Nanobody changes against an acyl-CoA thioesterase domain protein

The target is an acyl-CoA thioesterase domain-containing protein from Rhodococcus.

Target sequence: MATPPEFDVWIRLLTDLDFTAQERAAVLLDALPPGLFATLTMPVAIPTIEFTAHFTPEHLTADPRTLSPWYRLRHGTAWATDTLCVDESELFDSTGRLAARARQLRRILS

Starting nanobody, numbered sequentially from its first residue: DVQLQASGGGSVQAGGSLRLSCVASQNKSELKGMGWYRQVPGSQRERVALIGMVLIAMAGSVEGRFTISRDNAKNSIYLQMNNLKPEDSAVYYCRAFADDFYWGQGTQVTVSS

Modelled complex:
Amino acid sequence: MATPPEFDVWIRLLTDLDFTAQERAAVLLDALPPGLFATLTMPVAIPTIEFTAHFTPEHLTADPRTLSPWYRLRHGTAWATDTLCVDESELFDSTGRLAARARQLRRILS
Amino acid sequence: DVQLQASGGGSVQAGGSLRLSCVASQNKSELKGMGWYRQVPGSQRERVALIGMVLIAMAGSVEGRFTISRDNAKNSIYLQMNNLKPEDSAVYYCRAFADDFYWGQGTQVTVSS
């Protein structure tokens, strides 16, 4: 994370169906509000152009039924222009070990 | 248009518990999320807990001590606050996200040592 995170929170899914550990982490990383718009007064369309996530080997093979559902998320905007933004995220499991990192390029529609 | 009514604040000794409630009015039905914020005099409001359509998020300072929950039938959220500390003293505000952002009235929480 090149800048201080805009979100540094504990998160979990409300329902934990038959997701793999990778699927759970991917949904958590994708469900975030954009870091640039955390204080918006109204919703703005910010479609994803590109999303890249990398999962640690340990998390890829973990049994989600034995993992705590809670993760620590650090999320922020790496850079933004009037029309584009890039967010970066780090997701840590409940023991503090890295589970995934993500980077997302979004178009800002006005 | 969403109106929020918060309740459950009060005074308690350190180590005690309180439960906050927030009821959203039934004007527009598509609430995308709700949450709790808190503010001490002279500071900005800080995010305490959020509950959305698919996730819950909790501030690190309250993780393990506070729990947010929702009753969809009543359009309500709750904040169960356990093991309260003097640092938790603040005015607590409910917030909703729908077609816009909406704030409720604050409710005072005071934790004495």

Every structure here is a computed model, and every verdict on binding is derived from how those modelled interfaces score, not from a laboratory measurement.

The starting nanobody is the first working design. The first design puts tyrosine in place of both Phe97 and Phe101, in CDR3. This variant is predicted to engage the target about as strongly as the working design does, so the phenylalanines stay. Phe97 rests against the target's Pro43, and Tyr97 adds Ala38 and Thr39. Phe101 sits on Leu40 and Thr41; Tyr101 also reaches Met42 and Pro43, and its side chain hydrogen-bonds to the backbone of Phe37, Thr41 and Met42. The added polar contacts may be offset by the cost of burying hydroxyl groups.

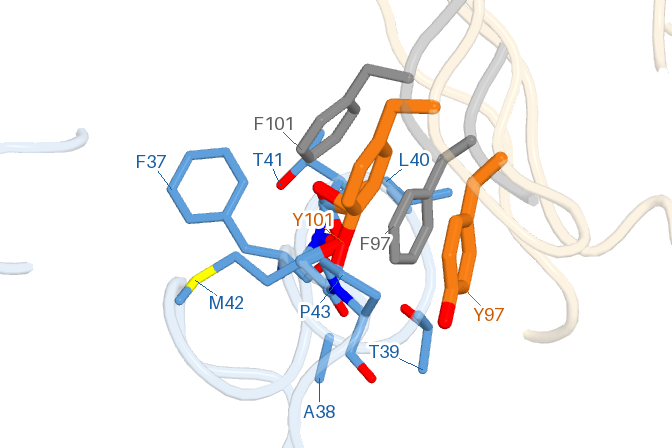
Tyrosine in place of Phe97 and Phe101, with old side chains gray, new ones orange and target residues, including Leu40, Thr41 and Pro43, blue. Each close-up shows one of several predicted models, with close polar atoms joined by dashes; some don't hold up in repeat predictions, and the text doesn't count them.

The next design has tryptophan in place of Met58, in CDR2, and asparagine in place of Ala98, in CDR3. For this variant, the predicted strength of binding shrinks drastically, and neither change is kept. Met58 pairs with the target's Trp10 through a backbone hydrogen bond and lies against Trp70, while Ala98 has no lasting contact. With both changes, the model finds no placement it can trust, so there are no new contacts to read. Tryptophan's bulk may be too much for this spot, but the pair doesn't show which change does the harm.

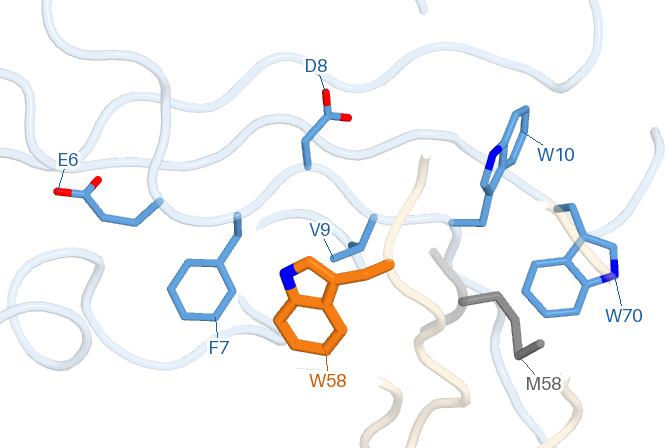
Tryptophan in place of Met58, near the target's Trp10 and Trp70.

Another design has leucine in place of Val54, in CDR2. The model says this leaves the interface about as strong as before, and valine stays. Val54 holds the target's Leu14 by a backbone hydrogen bond, and Leu54 does the same. That bond doesn't depend on the side chain, which probably explains why a slightly larger greasy residue makes little difference.

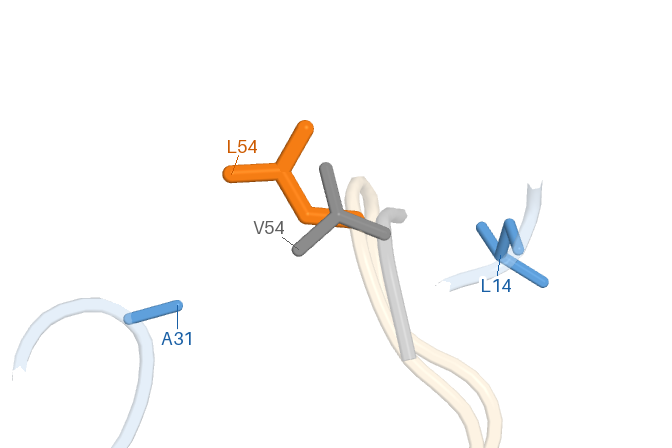
Leucine in place of Val54, near the target's Leu14 and Ala31.

The following design combines leucine in place of Val54 with valine in place of Ile56, both in CDR2. The variant is predicted to engage the target about as strongly as the working design, which remains unchanged. Residue 54 keeps its backbone bond to Leu14. Val56 keeps Ile56's backbone bond to the target's Arg12 and its contact with Leu14, but loses Trp70, as a shorter side chain might. Phe101 gains contact with the target's Phe37, which may compensate.

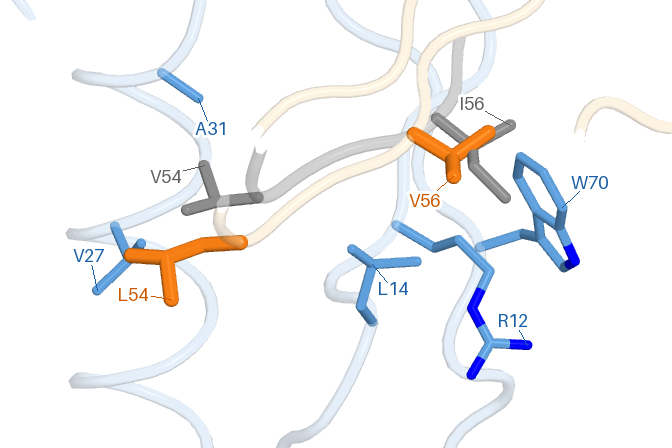
Leucine in place of Val54 and valine in place of Ile56, near the target's Arg12, Leu14 and Trp70.

Next, tryptophan stands in place of Val54 and leucine in place of Met58, both in CDR2. For this variant, the predicted strength of binding persists, with no clear gain, and neither change is adopted. Trp54 keeps the bond to Leu14 and spreads over the target's Leu13, Val27 and Ala31, while the binder's Ile51 loses its contact with Leu14. Leu58 keeps both of Met58's contacts, with Trp10 and Trp70. The large ring's new contacts may be balanced by the one lost nearby.

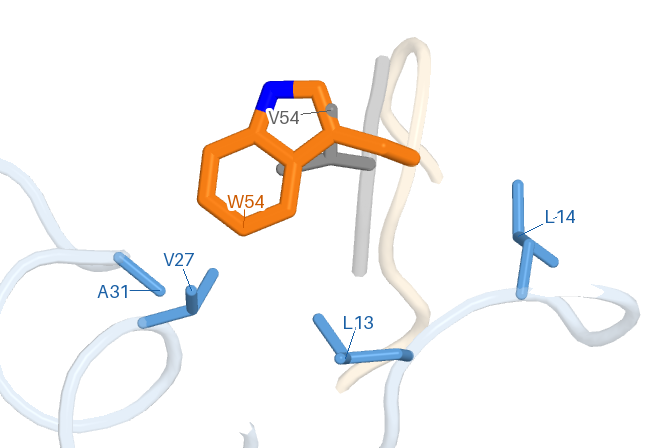
Tryptophan in place of Val54, near the target's Leu13, Leu14, Val27 and Ala31.

The next design has lysine in place of Met53, in CDR2, and glutamate in place of Phe97, in CDR3. The model says the pair strengthens the interface, and both changes join the working design. The contacts don't explain this: residue 53 only grazes the target's Leu14 before and after, and Glu97 merely brushes Pro43, where Phe97 sat firmly. Both changes swap a greasy side chain for a charged one at the edge of the contact, which may suit exposed positions, but neither can be credited alone.

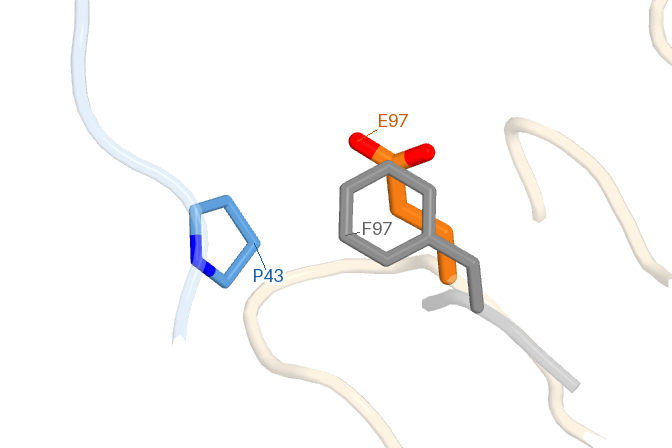
Glutamate in place of Phe97, near the target's Pro43.

Another design has tryptophan in place of Ile56, in CDR2, and isoleucine in place of Asp100, in CDR3. This variant is predicted to engage the target far less strongly than the working design, and neither change is kept. Ile56 bonds to Arg12 through its backbone and rests on Leu14 and Trp70; Asp100 lightly touches the target's Thr41, Met42 and Pro43. With both replaced, no reliable placement emerges. Tryptophan is much larger than isoleucine and may crowd the site, though the loss of Asp100's charge could also matter.

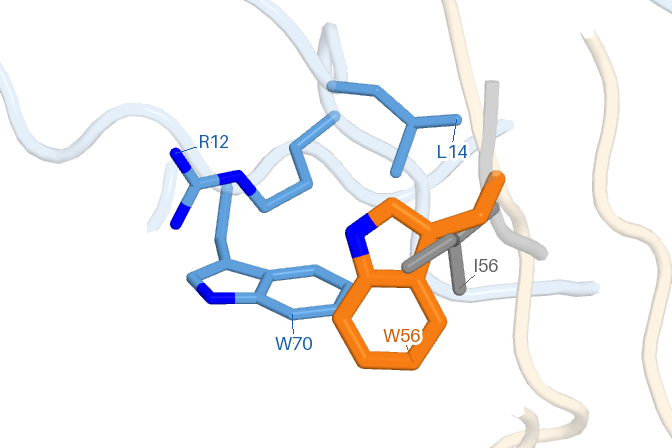
Tryptophan in place of Ile56, near the target's Arg12, Leu14 and Trp70.

The following design has leucine in place of Met58, in CDR2, and glycine in place of Asp100, in CDR3. For this variant, the predicted strength of binding stays about level, and the working design stands. Leu58 repeats Met58's backbone bond to Trp10 and its contact with Trp70, as a greasy side chain of similar size might. Gly100 touches only Pro43, and lightly, so little contact is lost.

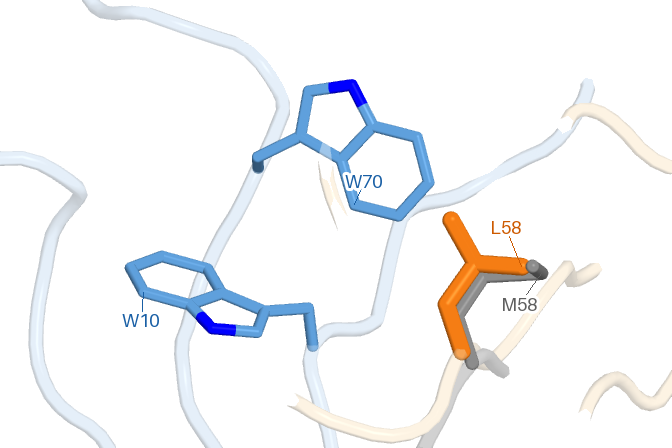
Leucine in place of Met58, near the target's Trp10 and Trp70.

Next comes asparagine in place of Asp99, in CDR3. The model says this leaves the interface essentially as it was, and aspartate stays. Neither residue has a lasting contact with the target. Asparagine is close to aspartate in size but uncharged, so the charge seems to count for little here.

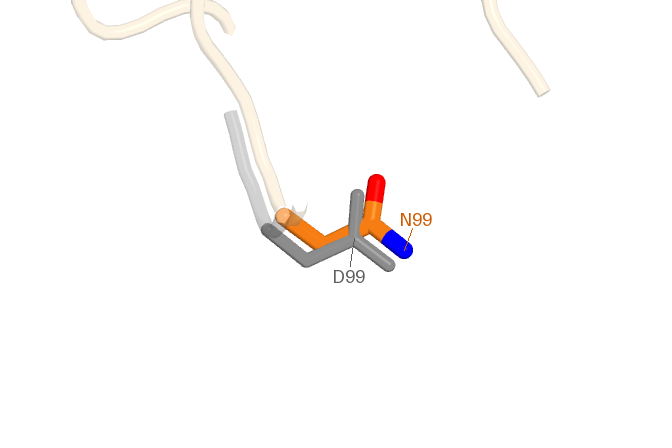
Asparagine in place of Asp99, with no target residue close enough to be drawn.

Another design has proline in place of Leu55, in CDR2. This variant is predicted to engage the target less strongly than the working design, and leucine stays. Both residues lie against the target's Ile11 and Ala31, so the contacts don't account for the drop. Proline's stiff ring may disturb a loop whose neighboring residues bond through their backbones.

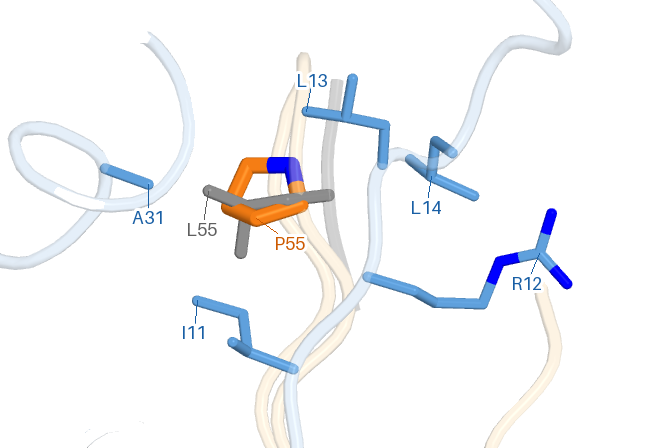
Proline in place of Leu55, near the target's Ile11, Leu13 and Ala31.

The next design pairs proline in place of Leu55, in CDR2, with leucine in place of Phe101, in CDR3. For this variant, the predicted strength of binding shrinks severely, and neither change is kept. Leu55 sits on Ile11 and Ala31, and Phe101 on Thr41, Met42 and Pro43; with both replaced, the model gives no dependable placement. Proline alone costs less, so losing the aromatic ring at 101 may add to the damage.

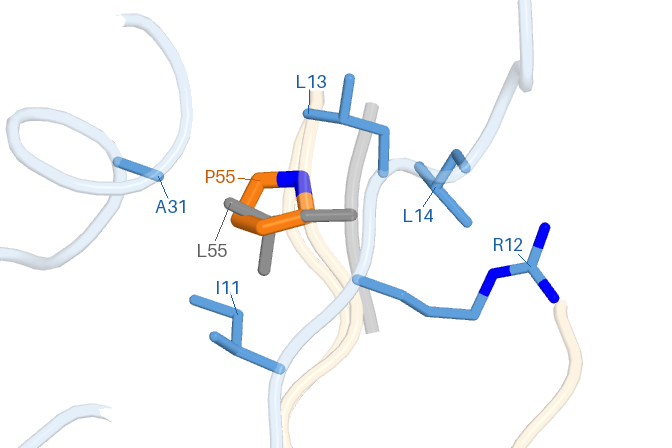
Proline in place of Leu55, in the design that also changes Phe101, near the target's Ile11, Leu13 and Ala31.

The following design has serine in place of Gly52 and leucine in place of Val54, both in CDR2. The model says the two together strengthen the interface, and both are carried forward. Ser52, like Gly52, only skims Leu14. Leu54 keeps its backbone bond to Leu14 and now also touches Leu13, as does Leu55, while Phe101 gains Leu40. Leucine's longer greasy side chain may help, but it made no clear difference by itself in the starting design, so the credit stays shared.

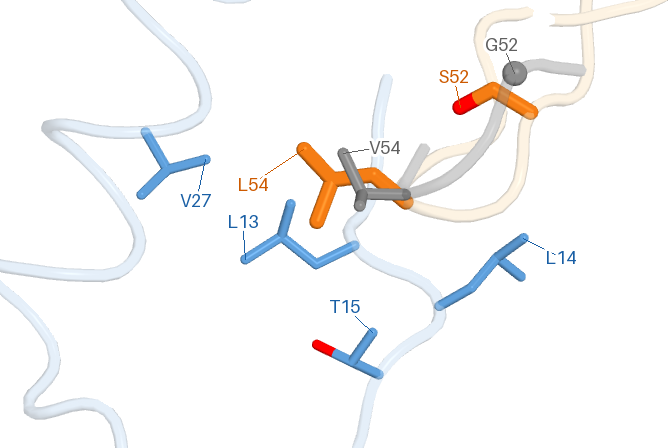
Serine in place of Gly52 and leucine in place of Val54, near the target's Leu13, Leu14 and Val27.

Next, tyrosine stands in place of Leu55, in CDR2. This variant is predicted to engage the target more strongly than the working design, and tyrosine is adopted. Leu55 touches Ile11 and Leu13; Tyr55 keeps Ile11, gives up Leu13, and takes in Ala31 and Leu32. Leu54 also gains Val27, though Phe101 loses Leu40. A larger, aromatic side chain probably covers this greasy patch better.

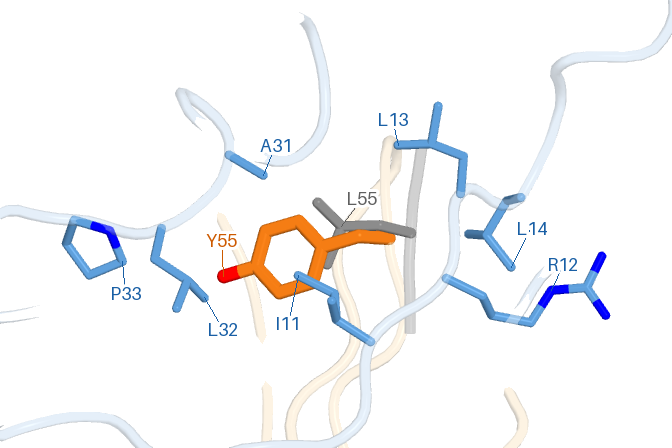
Tyrosine in place of Leu55, near the target's Ile11, Leu13, Ala31 and Leu32.

Another design has glycine in place of Asp100, in CDR3. For this variant, the predicted strength of binding grows, and glycine joins the working design. Asp100 brushes Thr41, Met42 and Pro43; Gly100 brushes only the last two. The gains lie elsewhere: the binder's Tyr37 meets the target's Thr3, and the side chain of Arg47 hydrogen-bonds to the backbone of Pro4 and Glu6, while Ile56 loses Trp70. Removing a bulkier, charged side chain may let the binder settle closer. Glycine brought no clear gain earlier alongside Leu58, so its benefit may depend on the surrounding sequence.

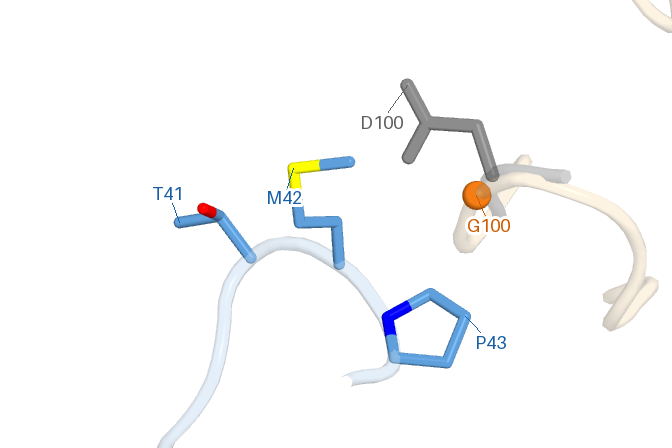
Glycine in place of Asp100, near the target's Thr41, Met42 and Pro43.

The next design has tyrosine in place of Phe101, in CDR3. The model says this weakens the interface, and phenylalanine stays. Phe101 lies against Phe37, Leu40, Thr41, Met42 and Pro43, and Tyr101 keeps all but Phe37. Contacts also disappear between Leu50 and Phe7, Leu54 and Ala31, and Trp103 and Met1, the binder's residue named first in each. The added hydroxyl may suit this greasy pocket poorly, although tyrosine here was tolerated earlier, together with Tyr97.

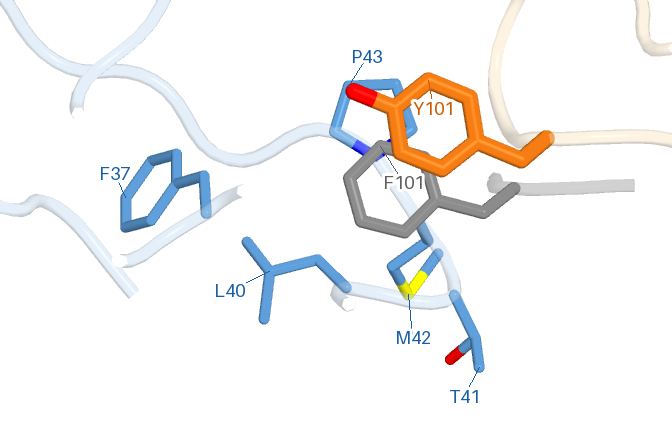
Tyrosine in place of Phe101, near the target's Phe37, Leu40, Met42 and Pro43.

The following design has valine in place of Tyr55, in CDR2, and asparagine in place of Asp99, in CDR3. This variant is predicted to engage the target less strongly than the working design, and neither change is kept. Val55 touches Ile11, Arg12, Leu13 and Ala31 but not Leu32, and Asn99 grazes Pro43 where Asp99 also grazed Met42. Ile51 gains Leu14 and Ile56 gains Trp70, but Tyr37 loses Thr3, Arg47 its bond to Pro4, and Leu50 its contact with Phe7. Valine's smaller size may be the cause, though the pair leaves this open.

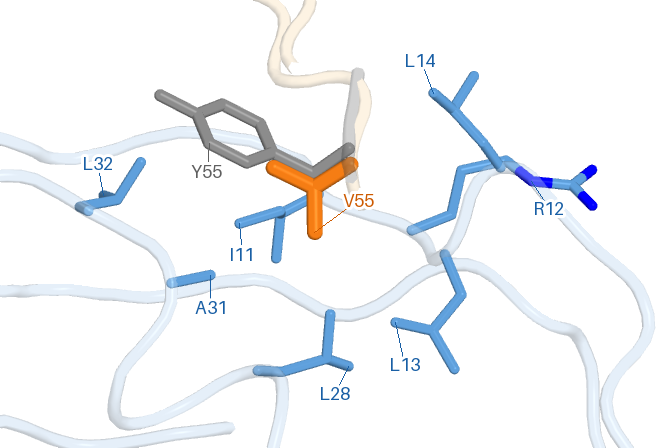
Valine in place of Tyr55, near the target's Ile11, Leu13, Ala31 and Leu32.

Next, leucine stands in place of both Tyr55, in CDR2, and Phe101, in CDR3. For this variant, the predicted strength of binding shrinks greatly, and the working design is unchanged. Leu55 holds Ile11, Leu13 and Ala31 but misses Leu32. Leu101 keeps no lasting contact, where Phe101 touched five target residues. Tyr37, Arg47 and Leu50 lose the same contacts as in the previous design. Two aromatic rings are gone at once, which may explain the size of the drop without dividing the blame.

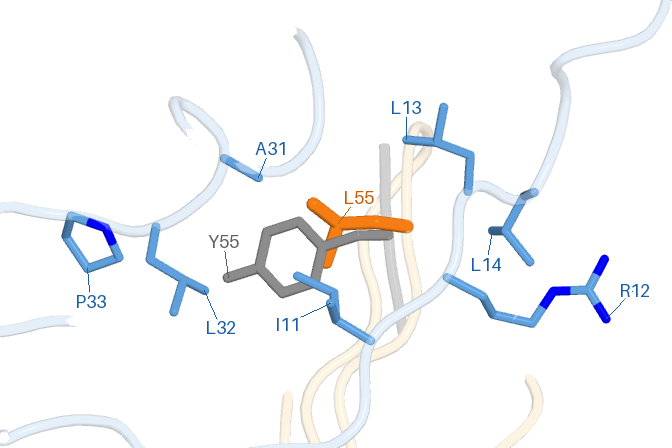
Leucine in place of Tyr55, near the target's Ile11, Leu13, Ala31 and Leu32.

Another design has isoleucine in place of Tyr55, in CDR2. The model says this weakens the interface, and tyrosine stays. Ile55 touches Ile11, Arg12, Leu13 and Ala31 but not Leu32, and again Tyr37 loses Thr3, Arg47 its bond to Pro4, and Leu50 its contact with Phe7. With nothing else changed, the loss belongs to this position, probably because isoleucine lacks tyrosine's size and aromatic ring.

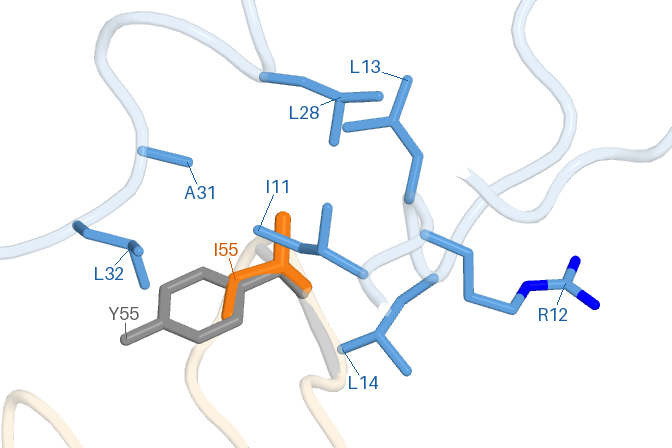
Isoleucine in place of Tyr55, near the target's Ile11, Leu13, Ala31 and Leu32.

The best design overall is therefore the one completed by glycine at 100. It carries Ser52, Lys53, Leu54, Tyr55, Glu97 and Gly100, and is predicted to bind far better than the starting nanobody.

Best design: DVQLQASGGGSVQAGGSLRLSCVASQNKSELKGMGWYRQVPGSQRERVALISKLYIAMAGSVEGRFTISRDNAKNSIYLQMNNLKPEDSAVYYCRAEADGFYWGQGTQVTVSS

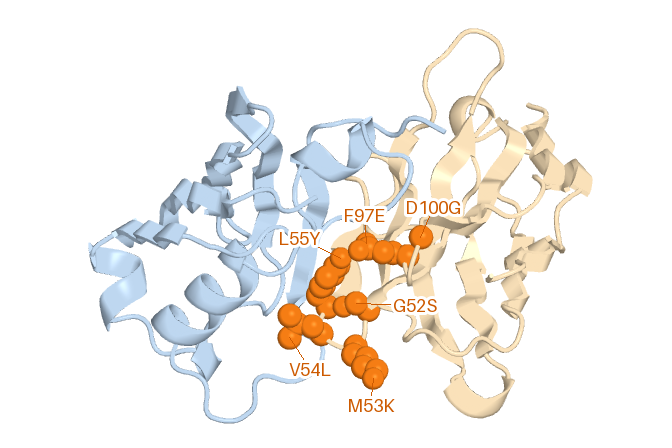
The whole final complex, with the target pale blue, the binder pale orange and the side chains that differ from the start shown as orange spheres.

The predictions favor a binder that lines CDR2 up along the target's strand from Phe7 to Leu13 and covers the greasy loops beside it. Residues 54, 56 and 58 hold Leu14, Arg12 and Trp10 through their backbones. They want greasy side chains of moderate size: leucine serves at 54, isoleucine or valine at 56, and methionine or leucine at 58. Tryptophan is tolerated at 54, but at 56 and 58 it appears only in pairs that fail badly, so it is best avoided there, with some doubt. Position 55 favors tyrosine, which reaches Ile11, Ala31 and Leu32; leucine, isoleucine and probably valine are weaker, and proline is a poor choice.

In CDR3, position 101 favors phenylalanine against Phe37 and the loop from Leu40 to Pro43. Tyrosine there costs strength in the later design, and leucine appears only in pairs that drop sharply. Glycine suits 100 in the later design, while the charge at 99 seems to matter little. Lysine at 53 and glutamate at 97 help as a pair, as do serine at 52 and leucine at 54, with no telling which partner matters more. Framework residues Tyr37, Arg47 and Trp103 also meet the start of the target's chain; they were never varied, so keeping them is the cautious course.